Fitting a helical minibinder to a PemK/MazF family toxin

The chemical problem at this site was to cover a hydrophobic patch while also accommodating the polar groups around it. The target, a PemK/MazF family toxin from a type II toxin-antitoxin system, presented aliphatic side chains alongside arginines, threonines and backbone groups able to form hydrogen bonds. All structures here were predicted, and every binding outcome was computed from their interfaces rather than measured.

Target sequence: MGTAVNRGEIWLAHVGKKRRPVLILTRSEVLEVRDLVTVAEVTTSIRGLTVEVKIDHVVVGLDSPSVINCDGLHTVTQASLTGPIGRASEDVMREVCSAINQAVGC

Starting minibinder, 76 residues: GPEEEEEELEREFKKEFKEFLKEALKKAKSYEELEEAFYEFLENFVEKYGLEEVSEEMYEYALTLMMVMADINELN

The binder made most of its contacts through its third helix and the tail after it, with some help from its first helix. A script chose the swaps, and each variant was built on and compared with the baseline, meaning the best design up to that point.

The first variant was K18R+E60D. Binder K18, in helix 1, rested against target V104, while binder E60, in helix 3, grazed target H74 and T75. The pair underperformed in silico and was dropped. R18 only brushed target A103 and V104, and D60 had no consistent partner. Elsewhere, binder M67 lost contact with target R34, and binder L75 lost its backbone hydrogen bond to target R27. That suggested a shift in how the binder sat, though neither swap could be blamed alone.

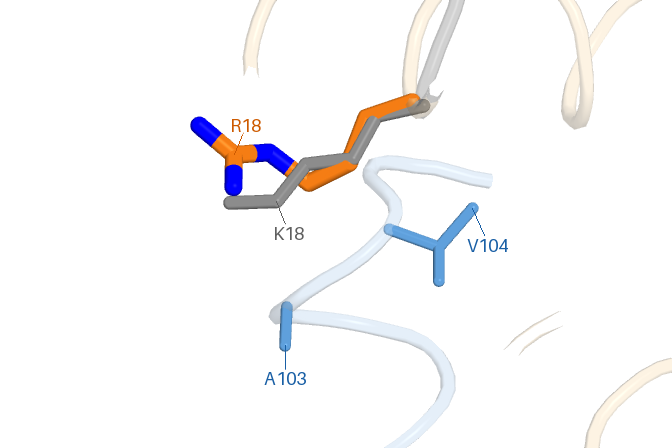
Binder K18R near target A103 and V104, with the old side chain in gray, the new one in orange and target residues in blue. Only one of the repeated predictions is pictured each time, with dashes for its possible hydrogen bonds; a bond that most other predictions lack is treated as absent in the text.

V68E changed a helix 3 valine that sat among target L25, T38, L73 and I100. Predicted affinity decreased sharply, and the variant could not be placed reliably on the target. A carboxylate in this largely nonpolar pocket would probably give up its water with no opposite charge to compensate.

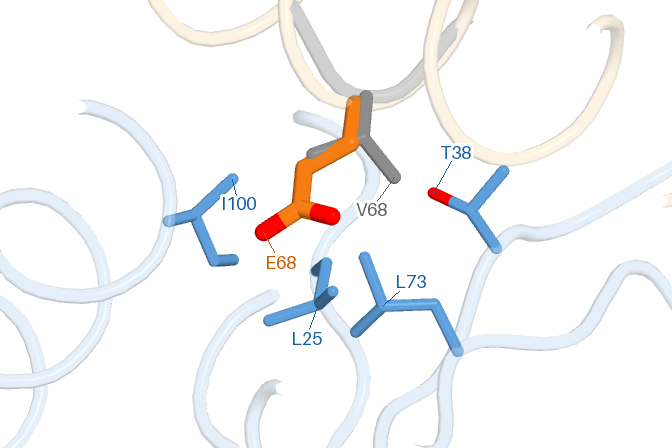
Binder V68E laid onto the earlier design's pose, with target L25, T38, L73 and I100.

F20A removed an aromatic ring from helix 1, at a position with no lasting target contact. This variant outperformed the start in silico and became the baseline. A20 made no regular contact either, so the interface contacts did not explain the gain. An effect on the packing of the binder's own helices was one possibility.

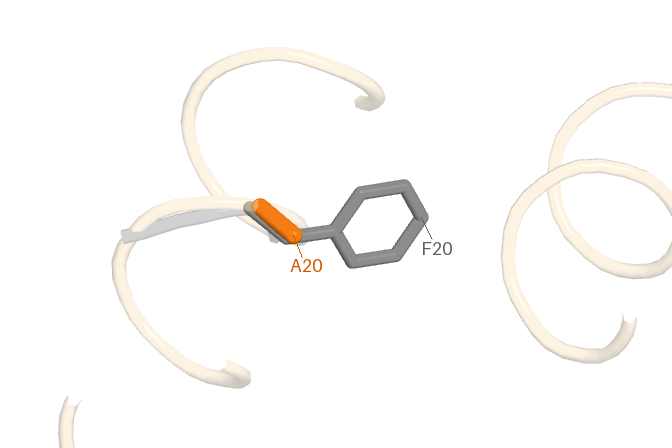
Binder F20A, with no target residue close enough to be drawn.

D71E lengthened an acidic side chain in helix 3. The aspartate formed salt bridges with target R7 and R27, lay against T26 and R27, and hydrogen-bonded to the R27 backbone. The swap was predicted to weaken binding greatly. E71 kept the interactions with target T26 and R27 but lost the bridge to R7. Since the charge was unchanged, the extra methylene may have spoiled a close geometric fit.

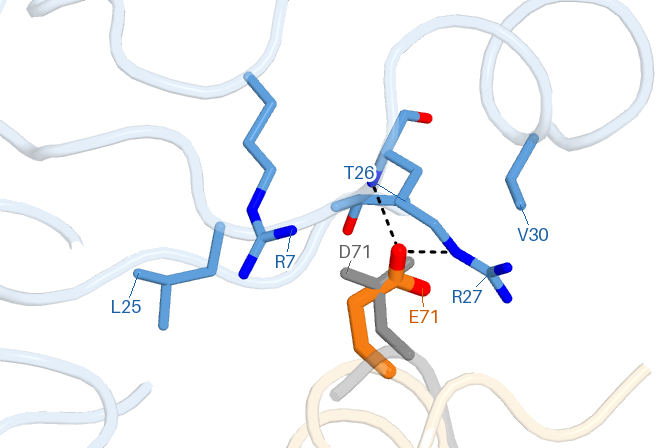
Binder D71E among target R7, L25, T26, R27 and V30.

L65I+N76E altered a helix 3 leucine that touched target V104 and the binder's terminal asparagine, which hydrogen-bonded to target R27. Together the swaps were predicted to be very harmful. I65 still met V104, but E76 had only a marginal contact with R27, despite their complementary charges. The missing hydrogen bond could have mattered, as could the lower helix propensity of isoleucine, and this variant did not separate the two.

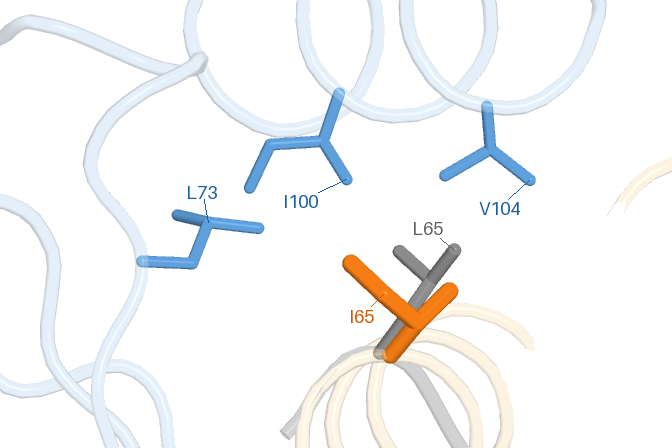
Binder L65I beside target L73, I100 and V104.

K22R replaced a helix 1 lysine that, in the baseline, lay against target C106. Predicted affinity increased, and the swap was carried forward with F20A. R22 contacted target V104 and G105 and formed a hydrogen bond to the V104 backbone. Carbonyls at the end of a helix often lack partners within it, so the long reach and hydrogen bond donors of arginine plausibly suited this spot.

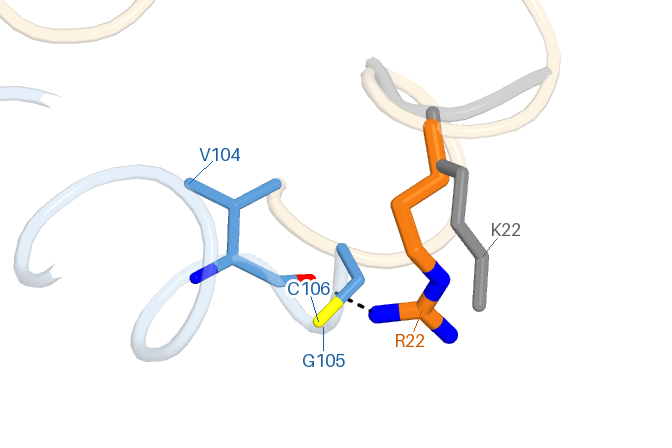
Binder K22R with target V104, G105 and C106.

R22N put a short amide in place of that arginine, which had touched target V104 and G105 and bonded to the V104 backbone. The variant underperformed by a wide margin in silico. N22 still touched V104 but made no hydrogen bond to it, and a contact gained between binder V68 and target L73 did not make up the difference. Asparagine can donate hydrogen bonds, but here it was probably too short.

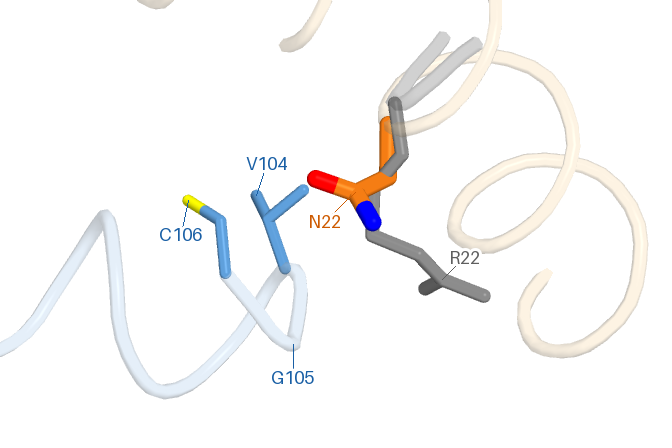
Binder R22N alongside target V104, G105 and C106.

R22Y exchanged the same arginine, with its hold on target V104 and G105, for a large aromatic residue. The result was a steep decrease in predicted affinity, so R22 stayed. Y22 leaned on target C106 without the backbone hydrogen bond. Taken with lysine and asparagine, this suggested that neither bulk, charge nor polarity was sufficient, and that the position rewarded a donor delivered to the V104 backbone.

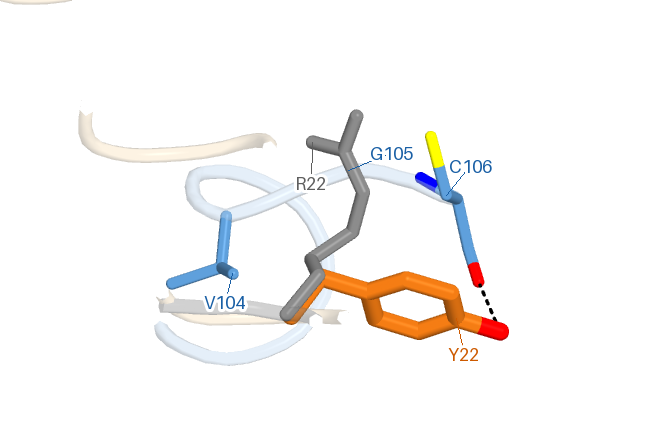
Binder R22Y next to target V104, G105 and C106.

D71E then came up again, on a baseline now carrying R22. Here the aspartate contacted target T26 and R27 and formed a salt bridge with R27. The swap was predicted to be strongly harmful. Yet E71 retained those interactions and added a hydrogen bond to the R27 backbone and a bridge to target R34, while binder V68 gained contact with target L73. The contacts did not account for the outcome, and loss of the R7 bridge could not explain both D71E results. The longer, more flexible side chain may have cost more to hold in place.

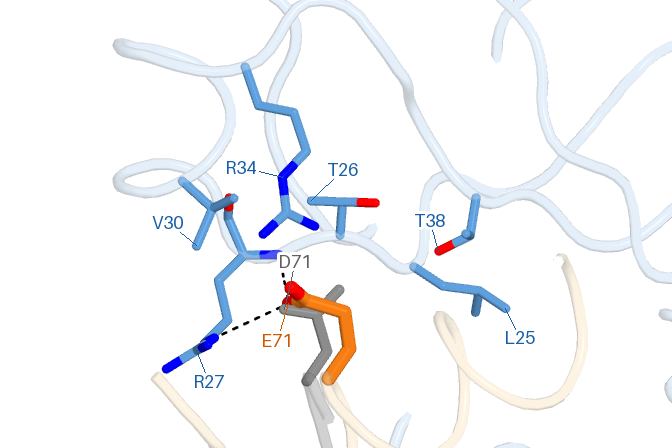
Binder D71E with target L25, T26, R27, V30, R34 and T38.

T64Q changed a helix 3 threonine that nestled against target L73 and H74 and hydrogen-bonded to both the backbone and side chain of target T75. Predicted binding weakened drastically, and no dependable bound arrangement emerged. Threonine holds its hydroxyl close to the helix, so the more distant amide of glutamine likely overshot its partners on the target strand.

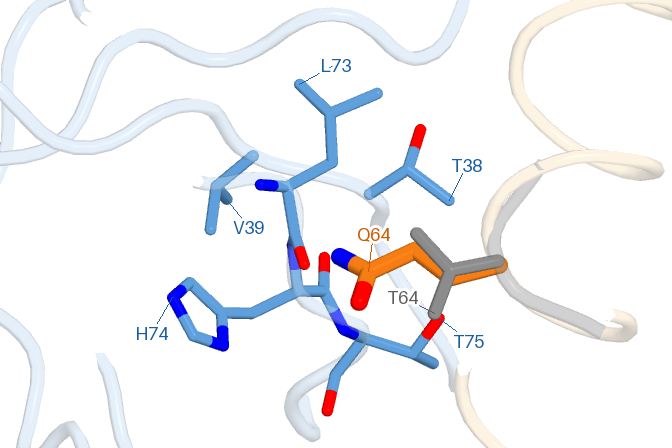
Binder T64Q laid onto the earlier design's pose, near target T38, V39, L73, H74 and T75.

V68G removed the side chain that, in this baseline, contacted target L25, T38 and I100. The variant underperformed severely in silico, and its position on the target was too uncertain to assign contacts. Glycine would leave a cavity and could also loosen the helix. Along with V68E, this pointed to a need for nonpolar volume at the centre of the interface.

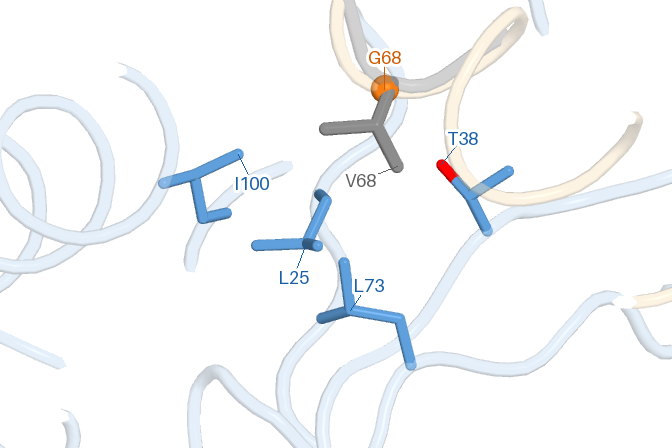
Binder V68G superimposed on the earlier design's pose, amid target L25, T38, L73 and I100.

M67L+A70S made two changes in helix 3, where M67 lay against target R34 and T38 and A70 skimmed target R27. The pair was predicted to strengthen binding, and both swaps joined the baseline. L67 kept the T38 contact but not the one with R34, and S70 remained at the fringe of R27. No new interaction explained the gain. Leucine, being less flexible than methionine, might have settled more readily, but neither swap was tested alone.

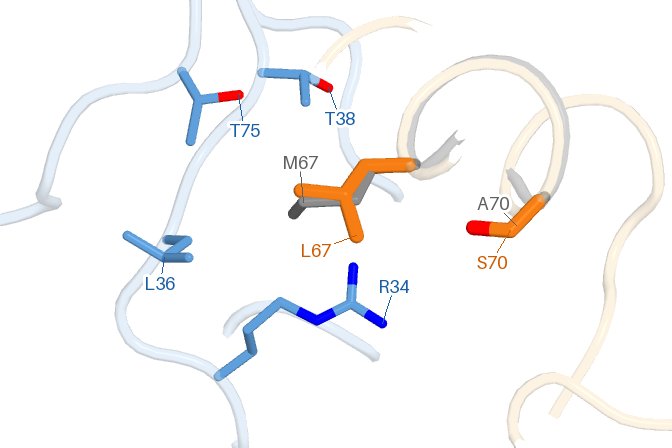
Binder M67L+A70S with target R34, L36, T38 and T75.

L21R placed a second arginine beside binder R22, replacing a leucine that lightly touched target V104. Predicted affinity decreased substantially. R21 formed a hydrogen bond to the V104 backbone, while R22 lost that bond and its contacts with target V104 and C106. There were gains elsewhere: binder V68 met target L73, the binder S70 backbone bonded to target R27, and binder D71 bonded to target T26. These evidently fell short, perhaps because the new arginine had displaced a better-positioned neighbour.

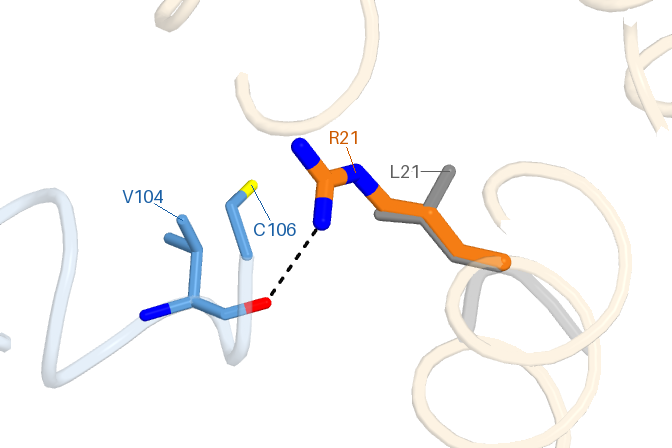
Binder L21R near target V104 and C106, with the old binder laid onto the new pose.

E60Q removed the charge from a helix 3 residue in glancing contact with target H74 and T75. The swap was predicted to be harmless but offered no advantage, so the baseline stood. Q60 only grazed T75, suggesting that the charge contributed little at this edge of the interface.

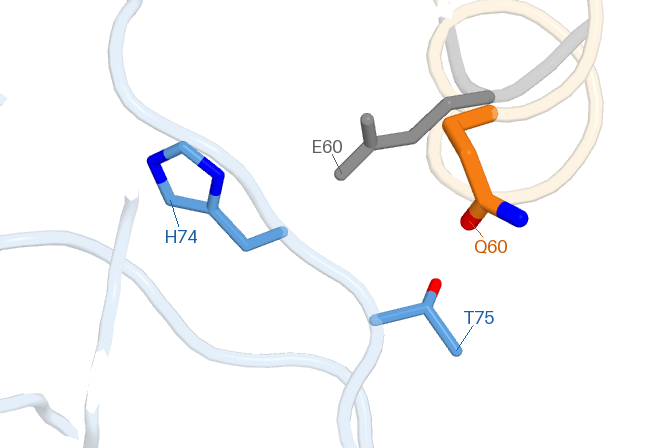
Binder E60Q beside target H74 and T75.

D71A+E74R replaced two acidic binder residues. D71 lay against target T26 and R27, engaging R27 through a salt bridge and a hydrogen bond to its backbone, while E74, in the tail, just reached R27. The combination was predicted to be highly harmful and gave no trustworthy model of the complex. Losing the aspartate's interactions was a likely cause, though adding positive charge near a target arginine could also have contributed.

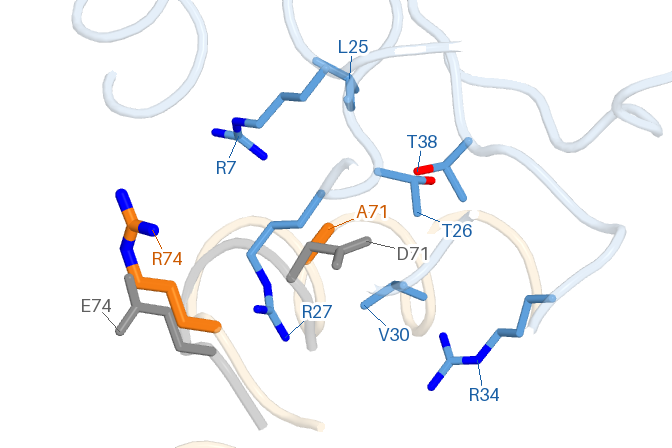
Binder D71A+E74R with target residues including R7, T26, R27 and R34.

L75Q changed a tail residue whose backbone hydrogen-bonded to target R27. Binding was predicted to weaken markedly. Q75 made only faint contact with target R7 and R27. Binder E74 gained a salt bridge to R27, but binder D71 lost its close fit against T26 and R27 and its bond to the R27 backbone. The leucine side chain may have helped position the tail and the adjoining helix end, even though its hydrogen bond came from the main chain.

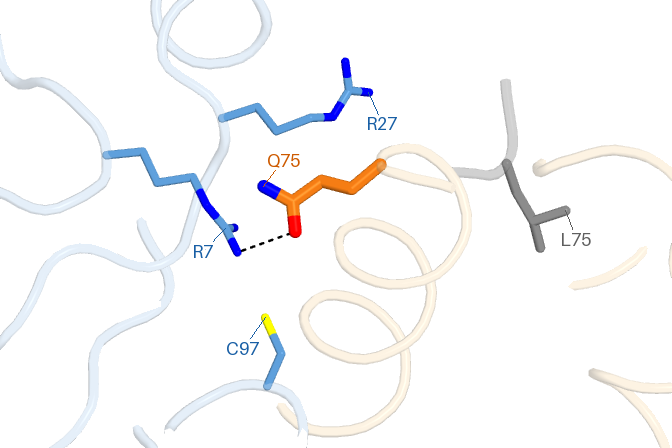
Binder L75Q near target R7, R27 and C97, with the old binder laid onto the new pose.

E60S put a small hydroxyl side chain in place of the glutamate that skirted target H74 and T75. Predicted affinity was essentially unchanged, and E60 was retained. S60 had no persistent target contact. This supported a minor role for position 60 and hinted, without proving it, that K18R had been the costlier part of K18R+E60D.

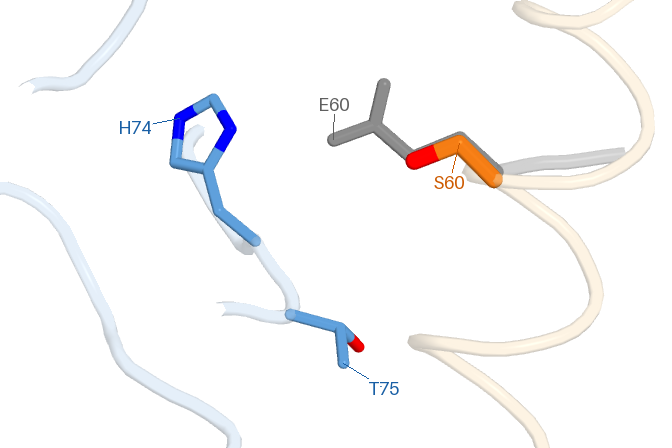
Binder E60S with target H74 and T75.

The best design overall carried F20A+K22R+M67L+A70S. It far outperformed the starting minibinder in silico, and its interface was predicted with confidence.

Final sequence: GPEEEEEELEREFKKEFKEALREALKKAKSYEELEEAFYEFLENFVEKYGLEEVSEEMYEYALTLMLVMSDINELN

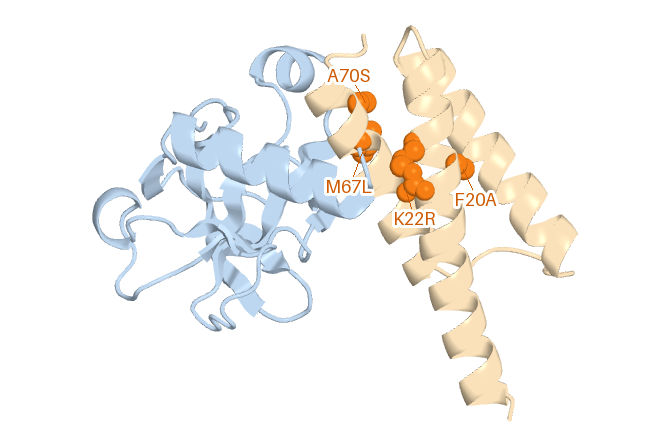
The whole final complex, with the target in pale blue, the binder in pale orange and side chains that differ from the start as orange spheres.

For this target, the predictions favored a helix with a nonpolar centre and short polar residues on either side. Binder V68 filled the space by target T38 and I100, supported by binder L67 on T38, I72 on target C97 and I100, and L65 and M69 on target V104, although M69 and I72 were never varied. On one side, binder T64 supplied a compact hydroxyl for target T75. On the other, binder D71 supplied a short carboxylate for target R27, which was also engaged by binder N76 and the backbone of binder L75. From helix 1, the preferred residue at 22 was an arginine able to reach the target V104 backbone.

The predictions argued against a negative charge or a missing side chain at binder position 68, longer replacements at 64 and 71, glutamine at 75, asparagine or tyrosine at 22, and a competing arginine at 21. Position 60 tolerated glutamine and serine, and alanine was preferred over phenylalanine at 20, away from the interface. At the main polar contacts, the models favored side chains whose length, as well as chemistry, matched their partner on the target.